# Side-chain swaps in an antibody against a PaaI family thioesterase

How can an antibody grip a helix that mixes acidic, basic and nonpolar side chains? Covering a charge costs it some of its water, and a partner that attracts one residue may repel its neighbor. Such a helix, with nearby loops and a strand, forms this site on a PaaI family thioesterase from Pseudomonadota.

Target sequence: MTEDEPGLSRADADALLGDVFAPWVQDLNLSVETVSAQSAILRMPFDEKLCRIGGMICGQALLTGADTAMVIAICSALGGFKPFTTVDLTVNYMRPIANEDALLTAKIMRQGRTMVFCNTEITGSENGKLSAFSTGTYALVG

Starting antibody Fv: VH: QVQLVQSGAEVKKPGASVKVSCKAFGYTFTRHLIHWVRQAPGQGLEWVGWISIKLDLTRYAQKFQGRVTMTRDTSISTAYMELSRLRSDDTAVYYCARQSDNDRGVLDSWGQGTMVTVSS VL: DIQMTQSPSSVSASVGDRVTIACQASQYVSSYLNWYQQRPGKAPQLLIYKASNLASGVPSRFSGSGSGTDFTLTINSLQPEDFATYYCQQGRNSVYTFGGGTKLEIK

Here is the predicted structure of the unmutated complex.
């Protein structure tokens, strides 16, 4: 029962997106779709400034969005904002996303005492197809 | 139903401090941010800052940095704004407002306002 | 900080008129722009959120449009209760700002 309660409200997660990340990360205009006890779904609005030649969202934006989504999922699991460090991030890009928003679905795969392992599925908001997949490892400071 | 009830009017001298309270009813207090907004007589609305009730995280408008402190007491569902080193141009109605839990920066419920008058 | 410029600062109009109020942000705010109505002696009330969505209980004669930096509030067929002051407010970042307000007066 209480294990399924998120440690962040949607409003708190959204406030963190607008506050504790670098200004250029905030320029992605990520918003919170949902947050749960060990997951978060963020929306990256389609914007031509995020596109590479060819009109698709650039890989740098998708990587940054995935990293941010996993951070939000971890904050929800911890019940608040705490400092931690990204140890590893890997993204496999499979399909382009163009002319639609990206959804970044982050989940905690394993939470240890000092390390958290996460993944993020990146899909197009309209077609729903898996366009990229990311894994990340985070070290809890302290 | 959602309601924010603020403390009563205050009259202060320059250099003093004031602490305004905002008691929340009809919703889960910890699930929303509380903003403070002021309005000087005959003037527009001016954002002072917000507090995340759950996280105890605050942000203040640059103009108020160093003079304002926002706090809360979750046991009595009450948010507070304290403004120090008051001067006459701090005379205003101070509103608390609740942020929507679904939409960033949307203030969907407002308190009745607290008049703070700073005069010598 | 993102500065919000409203125009006009006041407008005089008659019941039944169509009125348009403009709001311009100094920087890109996407659709994170809200409108509030404040009647004399009362607290502000949410009117429109995220540029174009009507708050609960707001009549359909109100509409909002715009994205990025330029936003518009339109009131079709003014009613006596619509004579109030209107404020835009950006909510993109963690630091928020209001426009200077537009006072709508009966002609």

All structures and binding changes here are computed rather than measured, and reflect how a predictive model rates each variant's interface. H: and L: mark the antibody's heavy and light chains, each numbered sequentially, and unprefixed residues belong to the target. Each variant is made from the best design so far, called the parent, and compared with it.

## H:Q99E

Q: H:Q99, in CDR-H3, only grazes target A11. Does glutamate here make the antibody a weaker binder?

A: No, it is predicted to be a stronger one. H:E99 forms a salt bridge with R10, which probably outweighs its closeness to the like charge of D14. Elsewhere, H:K54 gains packing against L8 and D12, and H:S100 gains a backbone hydrogen bond to R10. This variant becomes the parent.

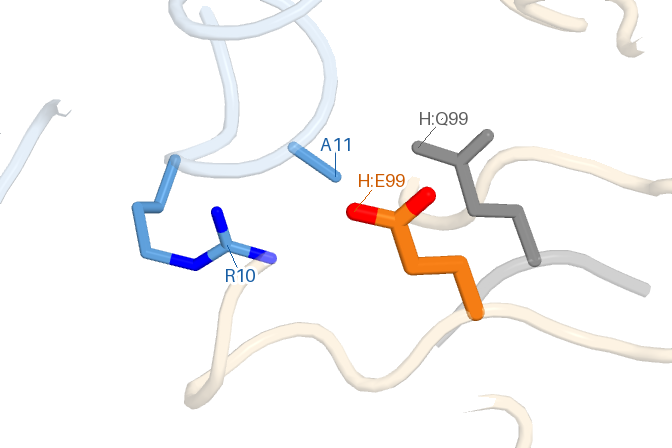
H:Q99E, with the old side chain in gray, the new one in orange, and target R10 and A11 in blue. Each close-up shows one of several predicted models, with close polar atoms joined by dashes; only those that persist from model to model count as bonds in the text.

## H:K54R + H:D103G

Q: In CDR-H2, H:K54 hydrogen-bonds to the G7 backbone and rests against L8 and D12. In CDR-H3, H:D103 brushes R10. Are arginine and glycine, respectively, likely to harm binding?

A: No, the pair is predicted to be neutral. H:R54 bonds to the backbones of G7 and G79 and keeps D12, but loses L8. H:G103 makes a backbone hydrogen bond to R10, while H:S100 and H:D101 lose theirs. Gains and losses seem to cancel, and the parent stays.

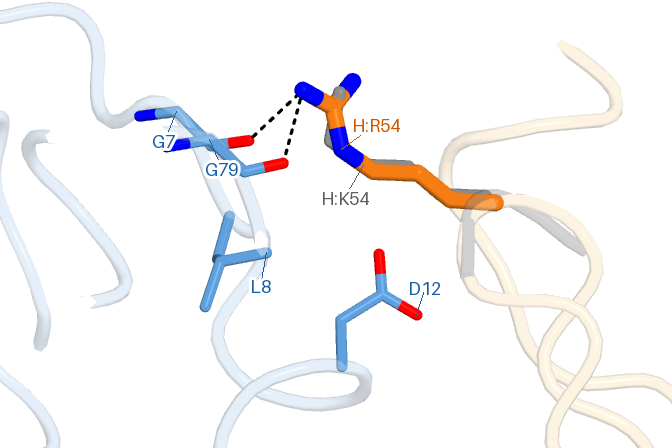
H:K54R with target G7, L8, D12 and G79.

## L:S94T

Q: In the parent, L:S94 of CDR-L3 lightly touches G18. What does threonine do to the strength of the complex?

A: Nothing notable, in the prediction. L:T94 has no persistent target contact, so its extra methyl group apparently finds little to do. The swap is not kept.

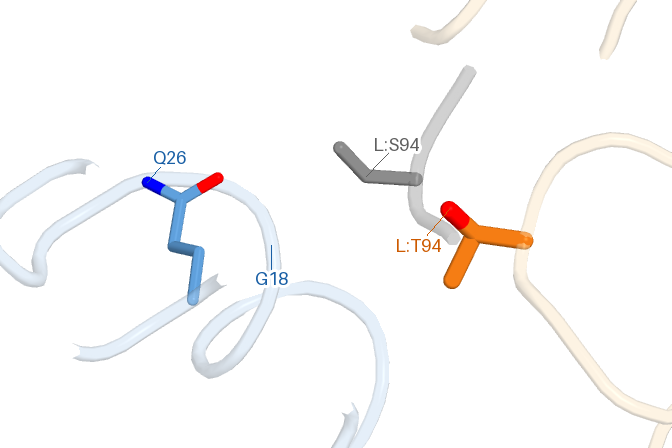
L:S94T with target G18 and Q26.

## H:S52F + L:N93M

Q: H:S52 of CDR-H2 hydrogen-bonds to D12, and L:N93 of CDR-L3 just reaches N29. Do phenylalanine and methionine make a weaker binder?

A: Yes, a far weaker one by prediction, and the parent stays. The complex cannot be modelled reliably, so the new contacts are unknown. Trading a small hydroxyl group for a bulky ring beside D12 is a plausible cause, but neither swap is tested alone.

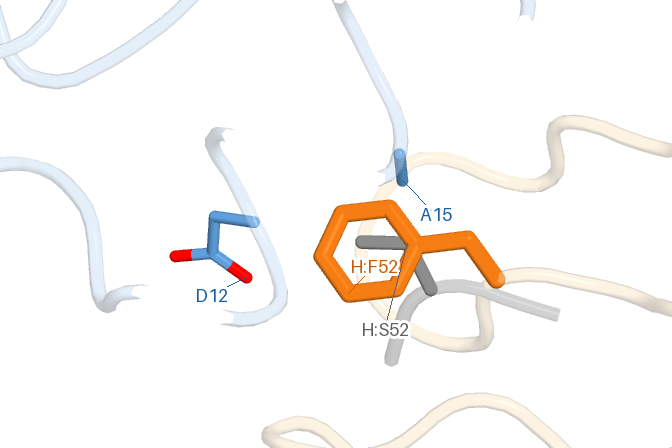
H:S52F with target D12 and A15.

## H:D101Q + H:R104G

Q: Within CDR-H3, H:D101 makes a backbone hydrogen bond to R10, while H:R104 lies against D14 and S31 and forms a salt bridge with D14. Are glutamine and glycine likely to harm binding?

A: Yes, they are predicted to be harmful. H:Q101 sits against S9 instead, and H:G104 only skims R10 and D14. H:L33 gains packing with D12 as H:K54 loses it, and H:S100 loses its bond to R10. The missing salt bridge probably matters, though either swap may contribute. Neither is kept.

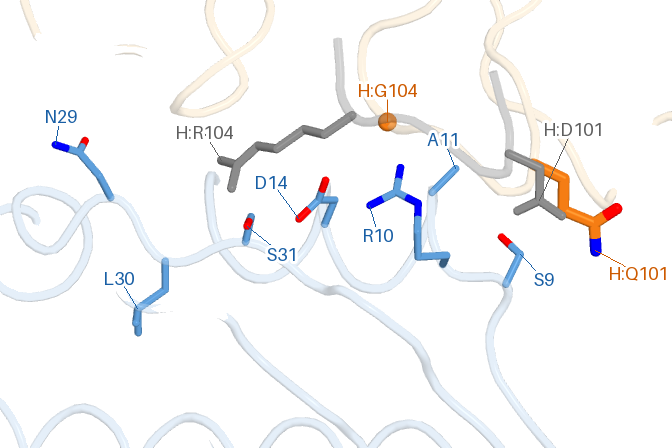
H:D101Q + H:R104G with target residues including S9, R10, D14 and S31.

## H:L57K + H:D101A

Q: H:L57 of CDR-H2 rests on L16 and D19, and H:D101 has its backbone bond to R10. What do lysine and alanine do to the strength of the complex?

A: They weaken the modelled complex. H:K57 gains a salt bridge with D19 but leaves L16, and H:A101 hardly reaches R10 and A11. H:K54 also loses its packing with D12, and H:S100 its bond to R10. The new charge pair may be too little to repay these losses. The parent stays.

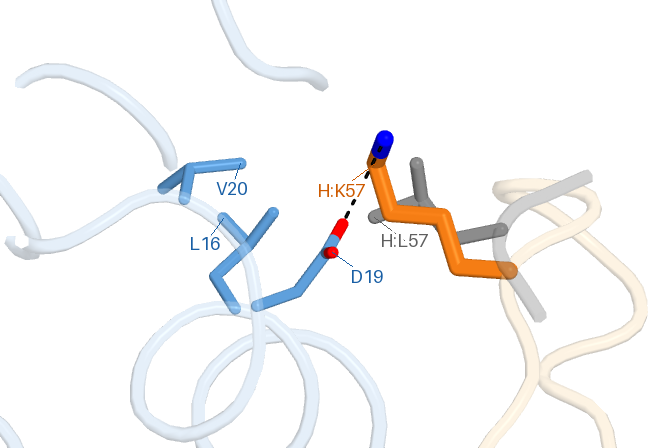
H:L57K with target L16, D19 and V20.

## H:K54A + H:D101E

Q: H:K54 contacts G7, L8 and D12, and H:D101 bonds to R10. Does shortening the first to alanine and lengthening the second to glutamate make a weaker binder?

A: Yes, predicted binding is weaker. H:E101 keeps the backbone bond to R10, whereas H:A54 retains only a faint contact with D12. That suggests a cost to losing the lysine's reach, although the pair cannot establish it. Neither swap is kept.

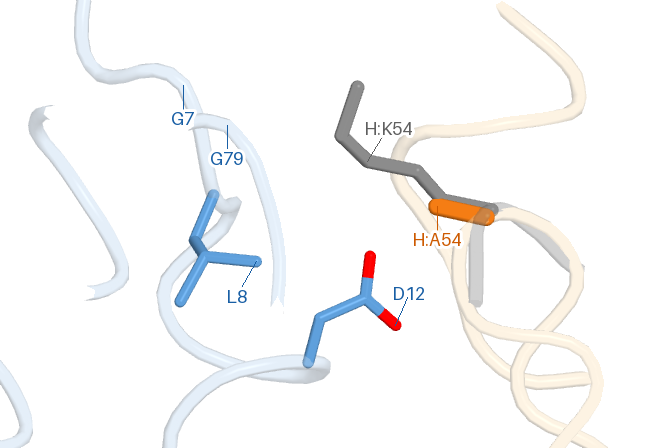
H:K54A with target G7, L8, D12 and G79.

## H:D101E + H:R104W

Q: H:D101 bonds to R10, while H:R104 pairs with D14 and leans on S31. Are glutamate and tryptophan likely to harm binding?

A: Yes, the predicted harm is large. No dependable bound arrangement emerges. Tryptophan cannot replace the salt bridge, and its rigid ring may fit poorly. H:D101E also appears in the preceding, milder loss, which casts suspicion on H:R104W without isolating it. The parent stays.

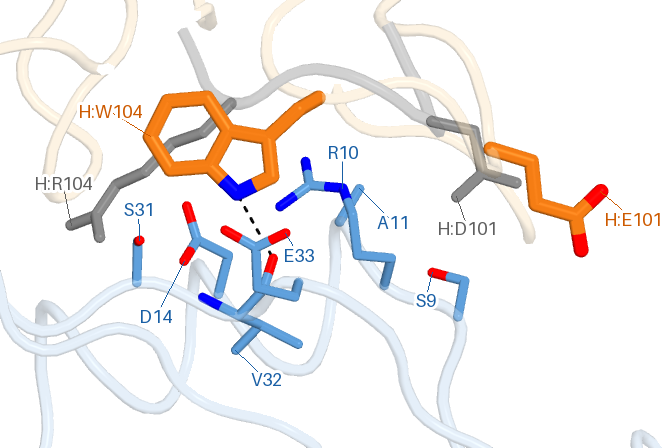
H:D101E + H:R104W with target residues including R10, D14 and S31.

## H:S100I + H:D101R

Q: H:S100 and H:D101, neighbors in CDR-H3, both make backbone hydrogen bonds to R10. What do isoleucine and arginine do to the strength of the complex?

A: They are predicted to weaken it greatly. The antibody's placement is too uncertain to read contacts. A branched side chain might distort the loop, and a positive charge might repel R10. Neither swap is kept.

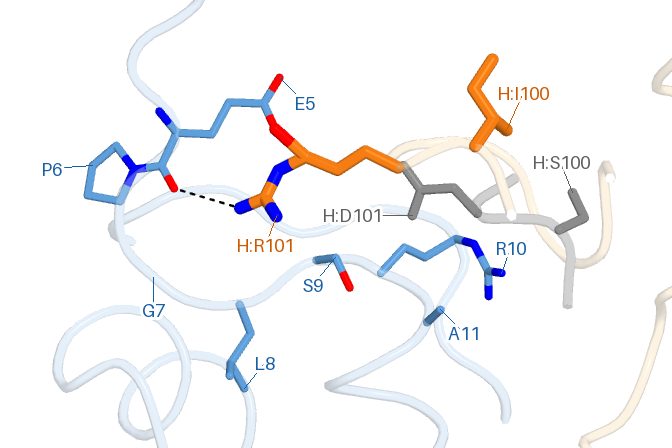
H:S100I + H:D101R with the target stretch from E5 to A11.

## H:N102D + L:R92Q

Q: In the parent, H:N102 of CDR-H3 grazes R10, and L:R92 of CDR-L3 rests against P45. Do aspartate and glutamine make a weaker binder?

A: No, a stronger one is predicted. H:D102 still only grazes R10, and L:Q92 brushes N29, so the contacts do not explain the gain. A longer-range attraction between the aspartate and R10 is possible, but neither swap can take the credit alone. Both pass into the new parent.

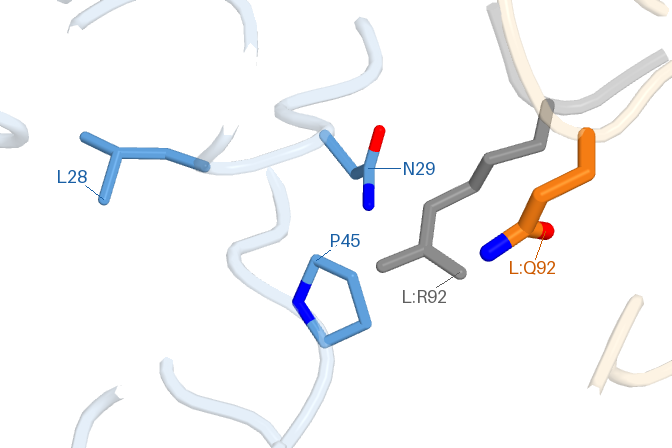
L:R92Q with target L28, N29 and P45.

## H:R104V

Q: H:R104 still lies against D14 and S31, with its salt bridge to D14. Is valine likely to harm binding?

A: Yes, severely, according to the prediction. No trustworthy complex is modelled, and the parent stays. This single swap shows that the position matters on its own. Glycine, tryptophan and valine all lack arginine's charge and flexible reach, a likely shared reason for the losses.

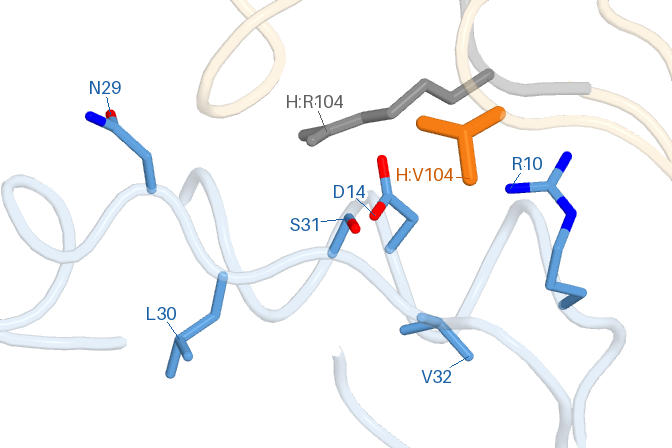
H:R104V with target residues including D14, L30 and S31.

## H:L57W + L:N93K

Q: H:L57 sits against L16 and D19, and L:N93 scarcely meets N29. What do tryptophan and lysine do to the strength of the complex?

A: They lower its computed strength. H:W57 keeps the leucine's partners and adds V20 and F81, while L:K93 hydrogen-bonds to N29. However, packing is lost between H:L33 and A15, H:K54 and D12, and H:L55 and L16. The larger residues may gain their contacts by displacing others from the helix. The parent stays.

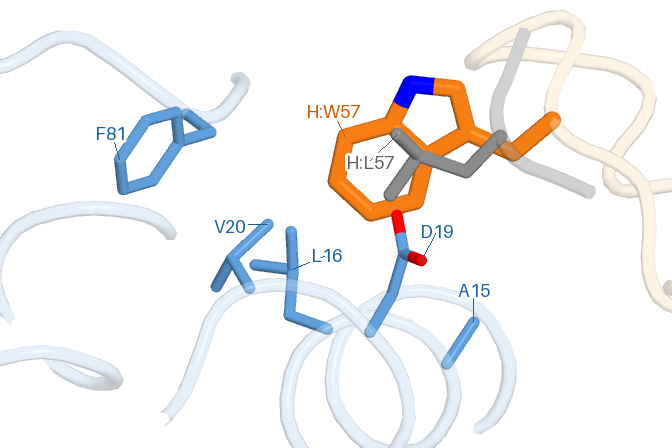
H:L57W with target A15, L16, D19, V20 and F81.

## L:S30Y

Q: L:S30, in CDR-L1, makes no lasting contact with the target. Does tyrosine make a weaker binder?

A: No, the variant is expected to bind more strongly. L:Y30 hydrogen-bonds to N29 and lies against N29 and P45, apparently spanning a gap that serine cannot. Meanwhile H:K54 gains packing with G79, H:L57 shifts from L16 to A15, and H:R59 forms a salt bridge with D19. This variant becomes the parent.

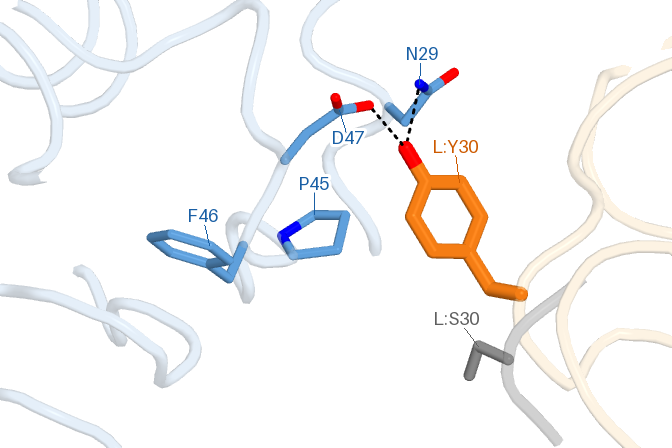
L:S30Y with target N29, P45, F46 and D47.

## H:R31H

Q: H:R31, in CDR-H1, makes a backbone hydrogen bond to S9 and also presses against it. Is histidine likely to harm binding?

A: Yes, it is predicted to be harmful. H:H31 keeps the backbone bond but loses the packing, which suggests that arginine's long side chain contributes too. The swap is not kept.

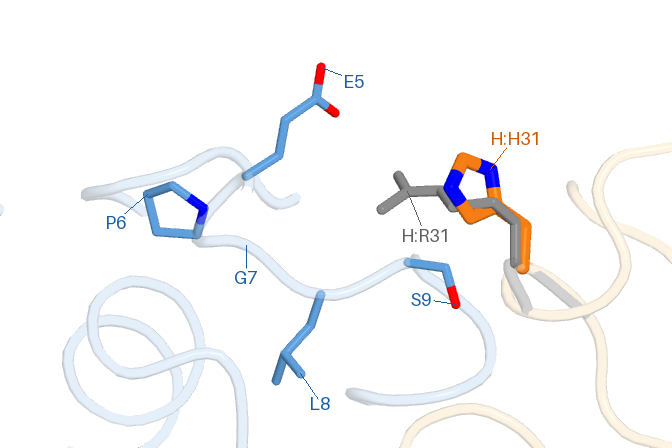
H:R31H with the target loop from E5 to S9.

## The best design

The top-ranked variant carries H:Q99E + H:N102D + L:S30Y + L:R92Q. It is predicted to bind far better than the start, and its interface is modelled with confidence.

Final sequences: VH: QVQLVQSGAEVKKPGASVKVSCKAFGYTFTRHLIHWVRQAPGQGLEWVGWISIKLDLTRYAQKFQGRVTMTRDTSISTAYMELSRLRSDDTAVYYCARESDDDRGVLDSWGQGTMVTVSS VL: DIQMTQSPSSVSASVGDRVTIACQASQYVYSYLNWYQQRPGKAPQLLIYKASNLASGVPSRFSGSGSGTDFTLTINSLQPEDFATYYCQQGQNSVYTFGGGTKLEIK

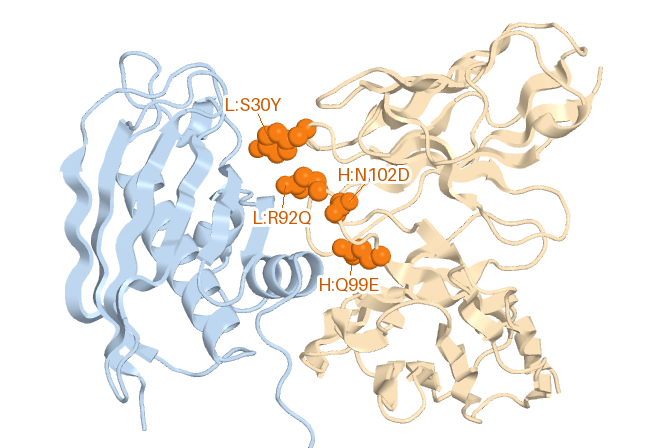
The whole final complex, with the target in pale blue, the antibody in pale orange, and side chains that differ from the start as orange spheres.

## What this target wants from a binder

The predictions favor a CDR-H3 that matches the helix charge by charge, with acidic H:E99 for target R10 and long, basic H:R104 for D14. H:S100, H:D101 and H:D103 add backbone hydrogen bonds to R10. Aspartate is the safer choice at H:D101, since every variant replacing it fares worse, although always with a second swap.

Along the rest of the helix, the favored design places small, polar H:S52 at D12 and basic H:R59 at D19, with nonpolar H:L33, H:W50, H:L55 and H:L57 covering A11, A15 and L16. The flanking loops appear to reward reach: H:R31 for S9, a long basic residue such as H:K54 near G79, and aromatic L:Y30 for N29 and P45. H:D102 and L:Q92 are favored as a pair.

The predictions argue against giving up H:R104 or shortening H:R31. Less certainly, because the swaps come in pairs, they disfavor bulk at H:S52, H:L57 or H:S100 and added positive charge beside R10. A new salt bridge or a larger ring seems a poor trade when it costs established contacts along the helix.